User: The target is the host attachment protein from Methylocella.

Target sequence: MAHSAKLWIVVADGGQARVVIPRPEDFTLETHDHMTSESAHLRSSDLGADRPGRVHESASATRHSAEPRTDPAEAAKQHFAQKLGRWVADASRRGEFDELVLVAPSHILSELKDSLDKPAADKLRGALAKDLTKVPDHELQPHLSQWVRPPHRIR

Starting minibinder sequence: QESLEERVARGTISLEEAAQEYQHAFDEYAEALRAVERGEDRERYQRAHRRVQLARRVYLERLAAQ

Predicted structure:
């Protein structure tokens, strides 16, 4: 039996992500799926829905105990990264991929790695600390030459 | 020596040659990106990008002809 390992490359920042996969015939990369930053911005109503922090902040500049040091925008990026990591872990359990590469800015990358369960983490073949979300699919491959090269076996 | 474009125009490239050229073009494309990251101008990278696009197109054409 010859079974090719399925590779997912997740390209993300704090507000958007896409999964690209190599085409079987020439290993060029195509977008398979995506997730957007709108959960972070749309979740601003969830961030303020309880309103306890905003009410307390109107009283003084004194910090509340256990306050996060991350501003709301950075907290939303972390939430997005956690959500993305859970989504990737779910896809791993469904057998959508056998090998994983993560591409994101360092702080997002760290959060993604921390959000993977052990089975998904065991599929991680590498990580690249770059924000490539704005790079078109046809220009991604040279950034990823360690993991994605045009295959050949002319028989 | 005859360029890939010239060989394609004359119909003289085999699948094996197209595959080898695609890999060579990709290796140069990846190296040209590293050169830009080191601060070199982007002309080499832009040429390498165009070359890899051509080589991939030729490879796919020859692959489909099998």
């Amino acid at each position: 039996m010859a079974h090719s390992a399925k590779l997912w490359i997740v390209v993300a920042d704090g507000g958007q992500a896409r999964v690209v996969i190599p085409r079987p015939e020439d290993f060029t990369l195509e977008t398979h799926d995506h997730m957007t930053s709108e959960s972070a911005h749309l979740r601003s109503s969830d961030l303020g829905a309880d309103r306890p922090g905003r009410v307390h902040e109107s009283a003084s500049a004194t910090r509340h105990s256990a306050e996060p040091r991350t501003d709301p925008a950075e907290a939303a990026k972390q939430h997005f990264a956690q959500k993305l990591g859970r989504w990737v872990a779910d896809a791993s359990r469904r057998g959508e991929f056998d090998e994983l590469v993560l591409v994101a800015p360092s702080h997002i990358l760290s959060e993604l790695k921390d959000s993977l369960d052990k089975p998904a983490a065991d599929k991680l073949r590498g990580a690249l600390a770059k924000d490539l979300t704005k790079v078109p699919d046809h220009e991604l491959q040279p950034h990823l030459s360690q993991w994605v090269r045009p295959p050949h076996r002319i028989r | 020596q005859e360029s890939l474009e010239e060989r394609v125009a004359r119909g003289t490239i085999s699948l094996e040659e197209a595959a080898q050229e695609y890999q060579h073009a990709f290796d140069e494309y990846a190296e040209a990106l590293r050169a830009v990251e080191r601060g070199e101008d982007r002309e080499r990278y832009q040429r390498a990008h165009r070359r890899v696009q051509l080589a991939r197109r030729v490879y796919l054409e020859r692959l489909a002809a099998q």

All structures and binding effects here are computed predictions that only experiments could confirm. What does D27E+R56N do to the binder?

Model: D27E+R56N makes it far less likely to bind, by the model. In the starting design, D27 on helix 2 forms a salt bridge with target R149, and R56 on helix 3 rests against target T28. The variant has no reliable placement on the target. Glutamate may carry the charge too far out, and asparagine may fall short of T28, but their effects cannot be separated.

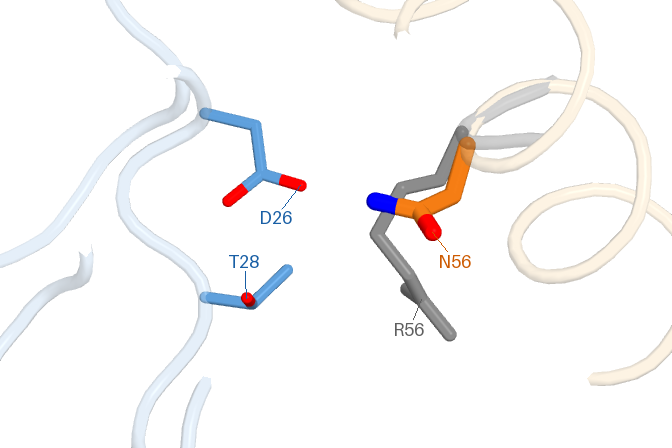
R56N is overlaid on the earlier pose, with the old side chain gray, the new one orange, and target D26 and T28 blue. Each close-up shows one of several predicted models, with close polar atoms joined by dashes; only those that persist from model to model count as bonds in the text.

User: What about A30V on the starting design?

Model: The predicted effect of A30V is positive, making this the best design so far. Both alanine and valine at this helix 2 position touch target P142, and the larger valine plausibly covers the nonpolar proline ring better. Elsewhere, binder Y45 gains a hydrogen bond to target E139, while binder E16 loses contact with target I154.

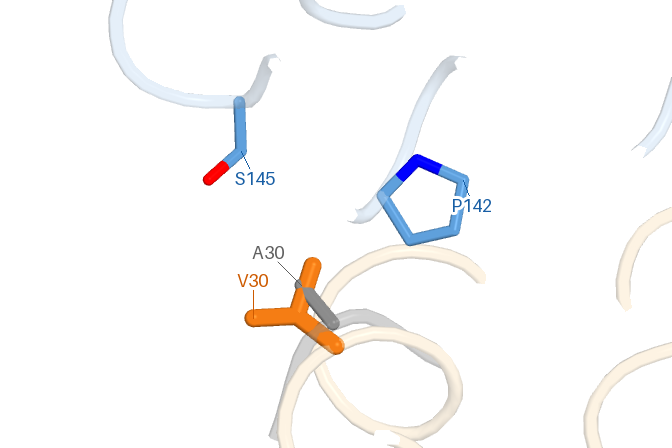
A30V is shown with target P142 and S145.

User: Keeping V30, what happens with Y45R?

Model: The modelled interaction gets weaker with Y45R, so tyrosine stays. From helix 3, Y45 hydrogen bonds to target E139, whereas arginine only grazes it. An opposite charge looks attractive here, but the rigid tyrosine probably presents its donor group in a better position.

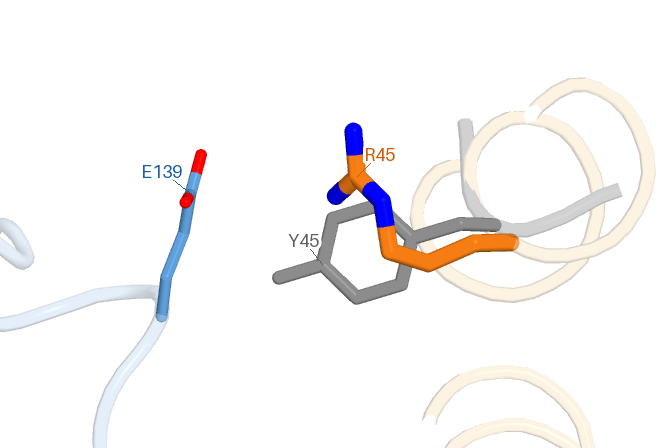
Y45R appears beside target E139.

User: How does L33R fare?

Model: L33R has a strongly negative predicted effect. Binder L33, on helix 2, lies against target P142 and H143, and with arginine the model finds no convincing bound arrangement. A long, charged side chain seems a poor substitute for leucine's compact hydrocarbon against those rings.

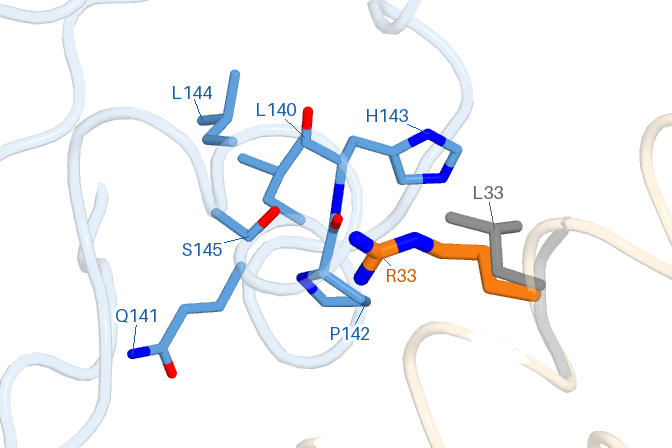
L33R is laid onto the earlier pose, alongside target residues L140 through S145.

User: And L4F+V36A?

Model: With L4F+V36A the binder is more likely to bind, by the model, and both join A30V in the best design so far. Neither position 4 on helix 1 nor position 36 on helix 2 touches the target consistently, before or after. Binder Y22 does gain packing against target D26, and binder R56 a hydrogen bond to target Q141. The helices may settle differently, but neither substitution can be credited alone.

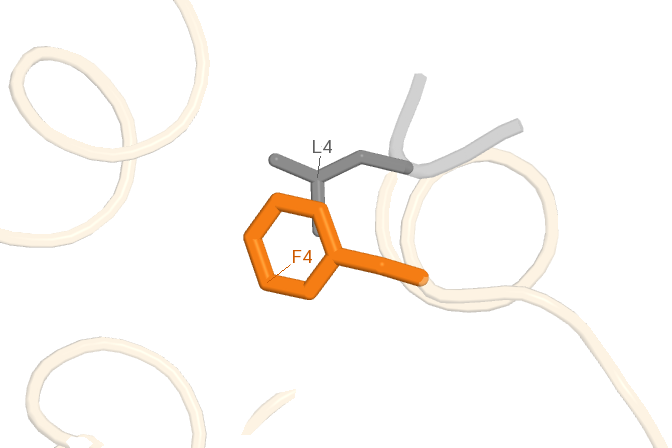
L4F is shown, with no target residue near enough to draw.

User: From that design, what does F26S do?

Model: F26S makes the modelled interaction much weaker. Binder F26 sits on helix 2 at the heart of the interface, nestled among target Q141, P142, S145, R149 and P150. The serine variant cannot be placed with confidence, probably because so small and polar a side chain leaves the ring's space empty.

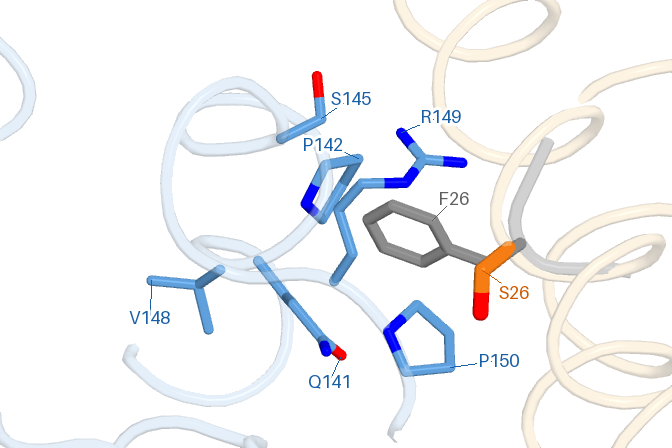
F26S is superimposed on the earlier pose among target Q141, P142, S145, R149 and P150.

User: What about F26Q?

Model: The predicted effect of F26Q is also strongly negative, and no dependable complex emerges. Glutamine is longer than serine, but its flexible, polar side chain presumably cannot replace a flat, nonpolar face against target P142 and P150.

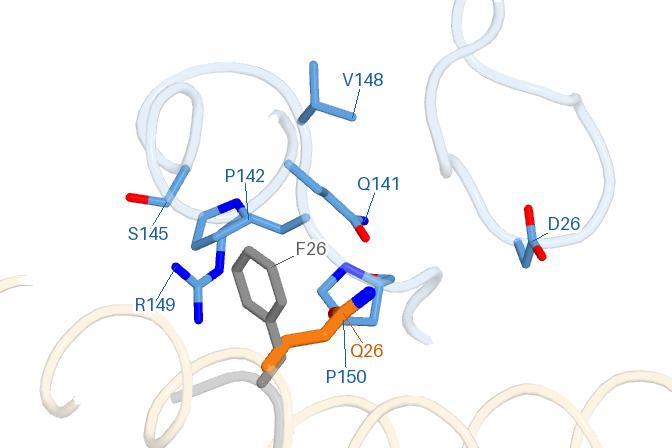
F26Q is overlaid on the earlier pose near target D26, Q141, P142, S145, R149 and P150.

User: How does L15Y+L33F compare with the best design so far?

Model: By the model, L15Y+L33F is much less likely to bind. Binder position 15, early in helix 2, has no persistent target contact with either residue, and F33 touches target P142 and H143 as leucine does. However, binder F26 loses contact with P142, and the hydrogen bonds from binder Y45 to target E139 and binder R56 to target Q141 disappear. The bulkier ring may prop this region apart, although Y15 could contribute.

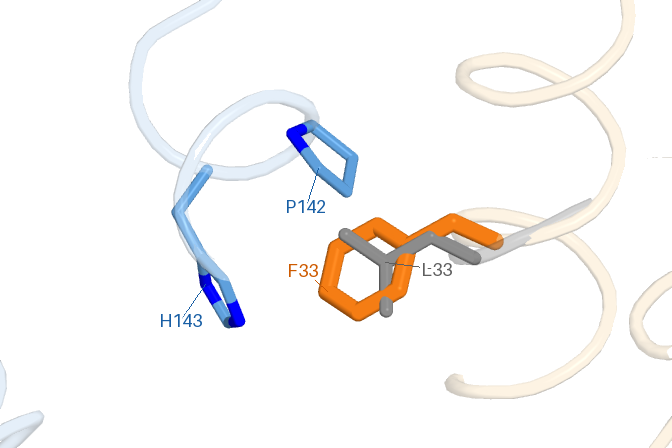
L33F is shown with target P142 and H143.

User: What comes of F26Y+L60G?

Model: The modelled interaction becomes far weaker with F26Y+L60G. Binder F26 normally fits between target residues including P142 and P150, while L60 on helix 3 leans on target E25 and D26. The variant has no trustworthy pose. Tyrosine's hydroxyl may be hard to accommodate, and glycine both removes a side chain and tends to destabilize helices, so either could be responsible.

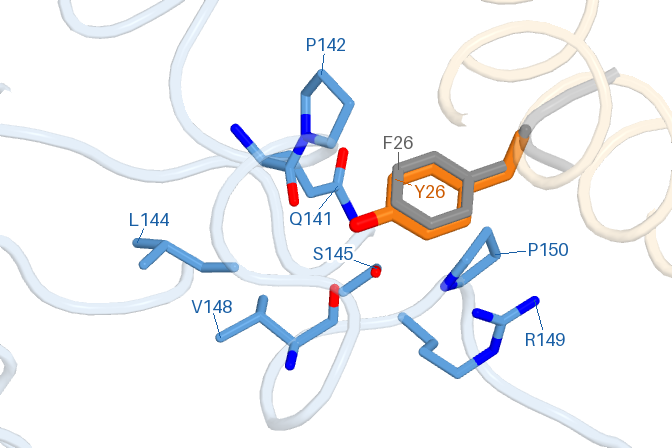
F26Y is laid onto the earlier pose among target Q141, P142, L144, S145, R149 and P150.

User: What does E16S+V30S change?

Model: E16S+V30S has a large negative predicted effect. Binder position 16, on helix 2, makes no stable target contact either way, and S30 still touches target P142. Elsewhere, binder Y22 loses its hydrogen bond to the target D26 backbone, binder E37 its salt bridge to target K130, and binder R56 its hydrogen bond to target Q141. Serine may suit the proline less than valine does, and the serines may loosen the helix, but neither is tested alone.

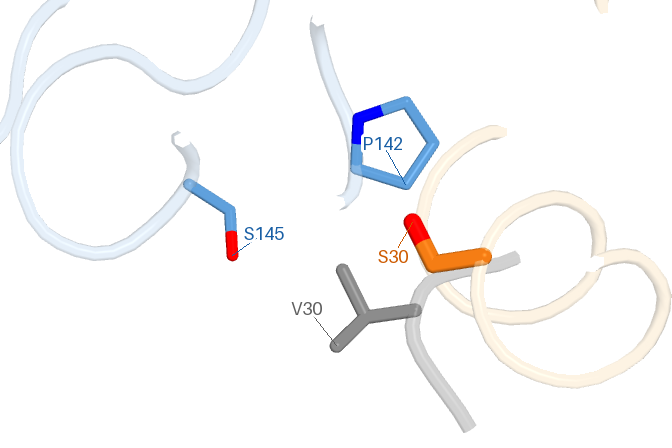
V30S appears with target P142 and S145.

User: And F26T+L60V?

Model: F26T+L60V leaves the design far less likely to bind, by the model, with no well-defined complex. Both replacements are smaller and branch near the backbone, which helices tend to disfavor. They probably give up packing around target P142 and P150 and at target E25 and D26, respectively, though each one's share is unknown.

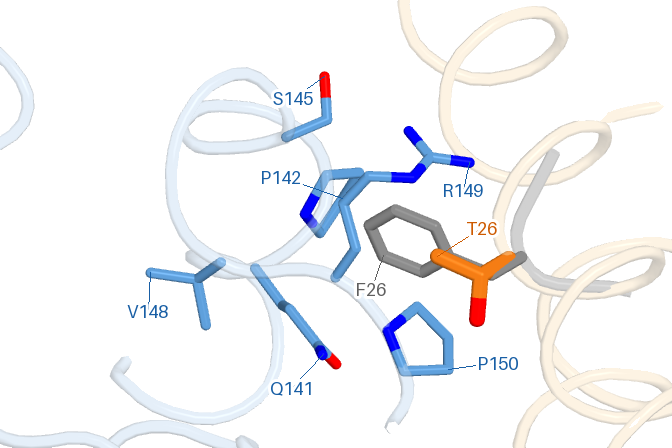
F26T is superimposed on the earlier pose with target Q141, P142, S145, R149 and P150.

User: What happens with L33E?

Model: L33E greatly weakens the modelled interaction. Leucine's fit against target P142 and H143 gives way to a binder that cannot be reliably positioned. Since arginine fares similarly, this patch appears to prefer a nonpolar partner to a charge of either sign.

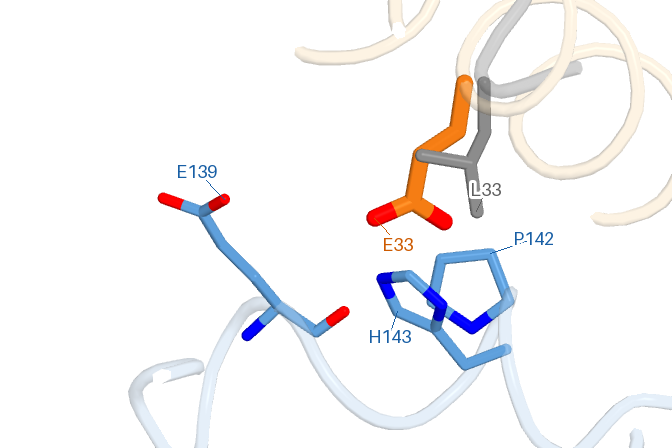
L33E is overlaid on the earlier pose beside target E139, P142 and H143.

User: How about E16H?

Model: For E16H, the predicted effect is negative. Binder E16 has no lasting target contact in the best design so far, whereas histidine reaches target I154. Meanwhile, binder R56 loses its hydrogen bond to target Q141, a loss that may outweigh the new contact at the edge of the interface.

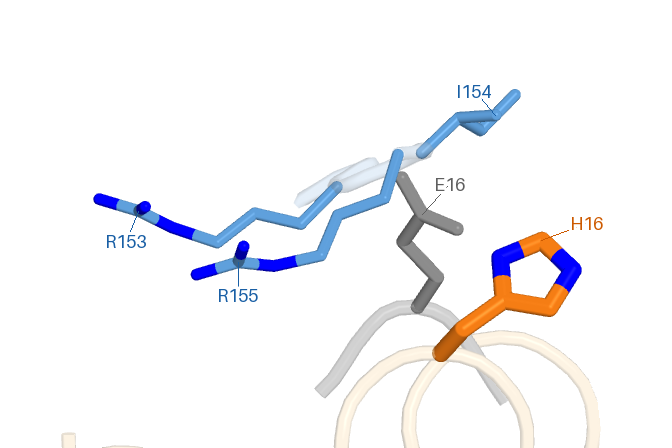
E16H is shown near target R153, I154 and R155.

User: What is the effect of L60F?

Model: The L60F design is less likely to bind, by the model. Phenylalanine keeps leucine's contacts with target E25 and D26 and adds target F27 and P151. Binder Y59 also hydrogen bonds to the backbone of target R153, a residue that binder L63 now touches. Yet binder Y22 loses its hydrogen bond to the D26 backbone and its packing against D26 and P151. The larger ring seems to compete with Y22 for the same surface.

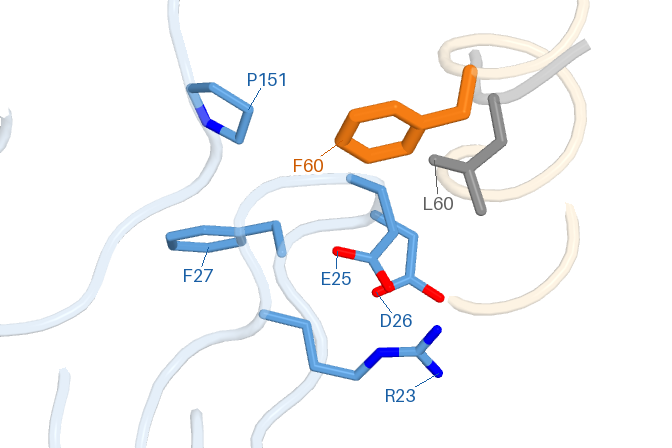
L60F appears among target R23, E25, D26, F27 and P151.

User: What does R34E do?

Model: With R34E, the modelled interaction weakens. Neither residue at this helix 2 position engages the target steadily, but the hydrogen bond from binder Y45 to target E139 is lost. Reversing the charge may act indirectly, and the contacts do not show how.

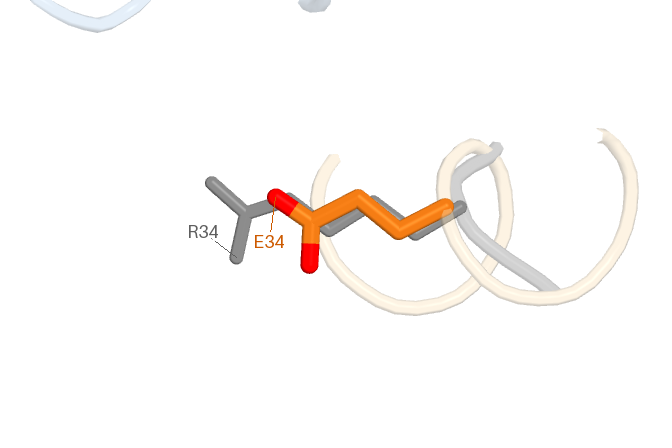
R34E is shown without target residues, as none lies close enough.

User: And Y22P?

Model: The predicted effect of Y22P is sharply negative. Binder Y22 hydrogen bonds to the backbone of target D26 and lies against target D26, P150 and P151. With proline, no credible bound pose remains. It removes both ring and hydroxyl, and probably distorts helix 2 because it lacks a backbone amide hydrogen.

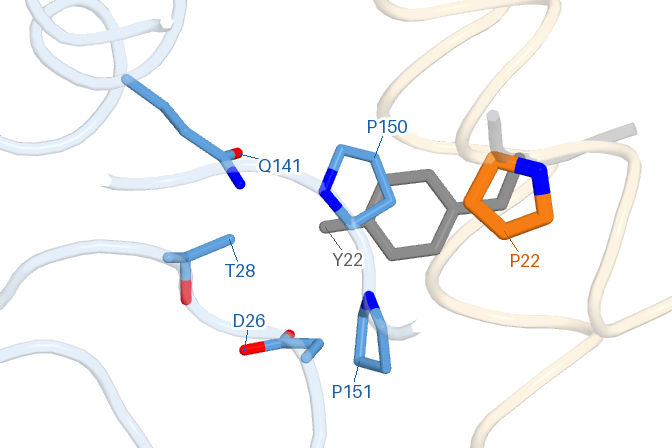
Y22P is laid onto the earlier pose near target D26, T28, Q141, P150 and P151.

User: How does A19L fare?

Model: The modelled interaction gets stronger with A19L, and it joins the best design so far. On helix 2, A19 has no consistent target contact in the preceding best, while leucine reaches target P151, R153 and I154, probably filling a gap along that loop. Binder Q23 trades packing against target H152 for a hydrogen bond to its backbone. Binder Y59 gains a hydrogen bond to the target E25 backbone and contact with target D26.

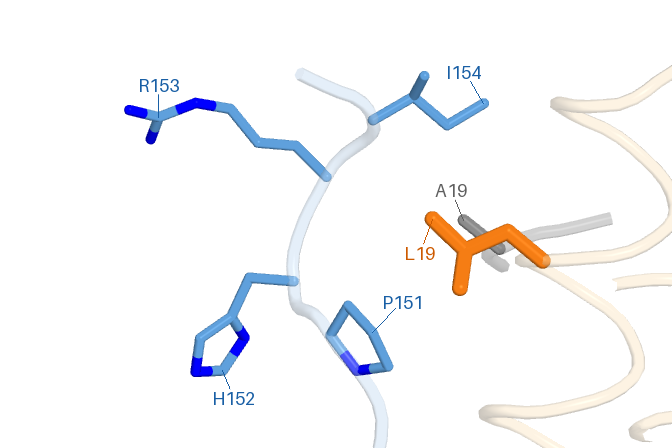
A19L is shown with target P151, H152, R153 and I154.

User: Which design is best overall?

Model: It is L4F+A19L+A30V+V36A, which has a confidently predicted interface and is far more likely to bind than the starting design, by the model.

Final sequence: QESFEERVARGTISLEEALQEYQHAFDEYVEALRAAERGEDRERYQRAHRRVQLARRVYLERLAAQ

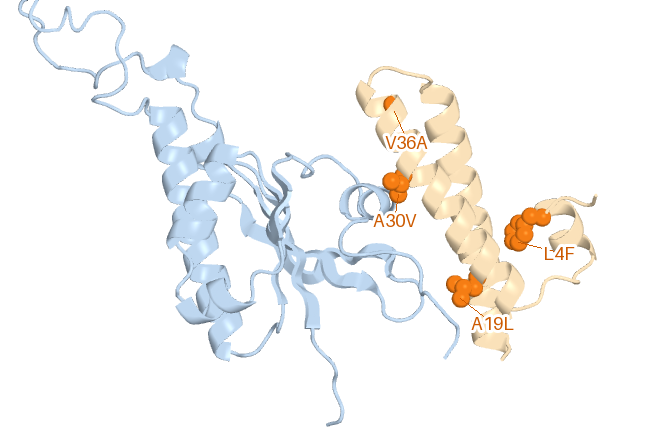
The whole final complex shows the target in pale blue and the binder in pale orange, with side chains changed from the start as orange spheres.

User: What does this target want from a binder?

Model: The predictions favor a nonpolar stripe along binder helix 2 that covers the target's prolines. Phenylalanine at 26 occupies the center, between target P142 and P150. On one side, binder Y29, V30 and L33 gather around P142, with medium-sized aliphatic residues preferred at 30 and 33. On the other, leucine at 19 reaches the target loop from P151 to I154, and tyrosine at 22 offers a ring for packing and a hydroxyl for hydrogen bonding.

Around that stripe, the favored design pairs binder D27 and E37 with target R149 and K130. Binder Y45 and R56 hydrogen bond to target E139 and Q141, while binder Q23 and Y59 bond to the target's loop backbones. Leucine at binder position 60 covers target E25 and D26 and appears to leave room for Y22.

The predictions argue against small or polar residues at binder position 26, either charge at 33, proline at 22, arginine at 45 and glutamate at 34. They also disfavor histidine at 16 and phenylalanine at 60, where new contacts come with the loss of existing hydrogen bonds. Added bulk is favored at 19 and 30, where a larger aliphatic side chain replaces an alanine facing the target.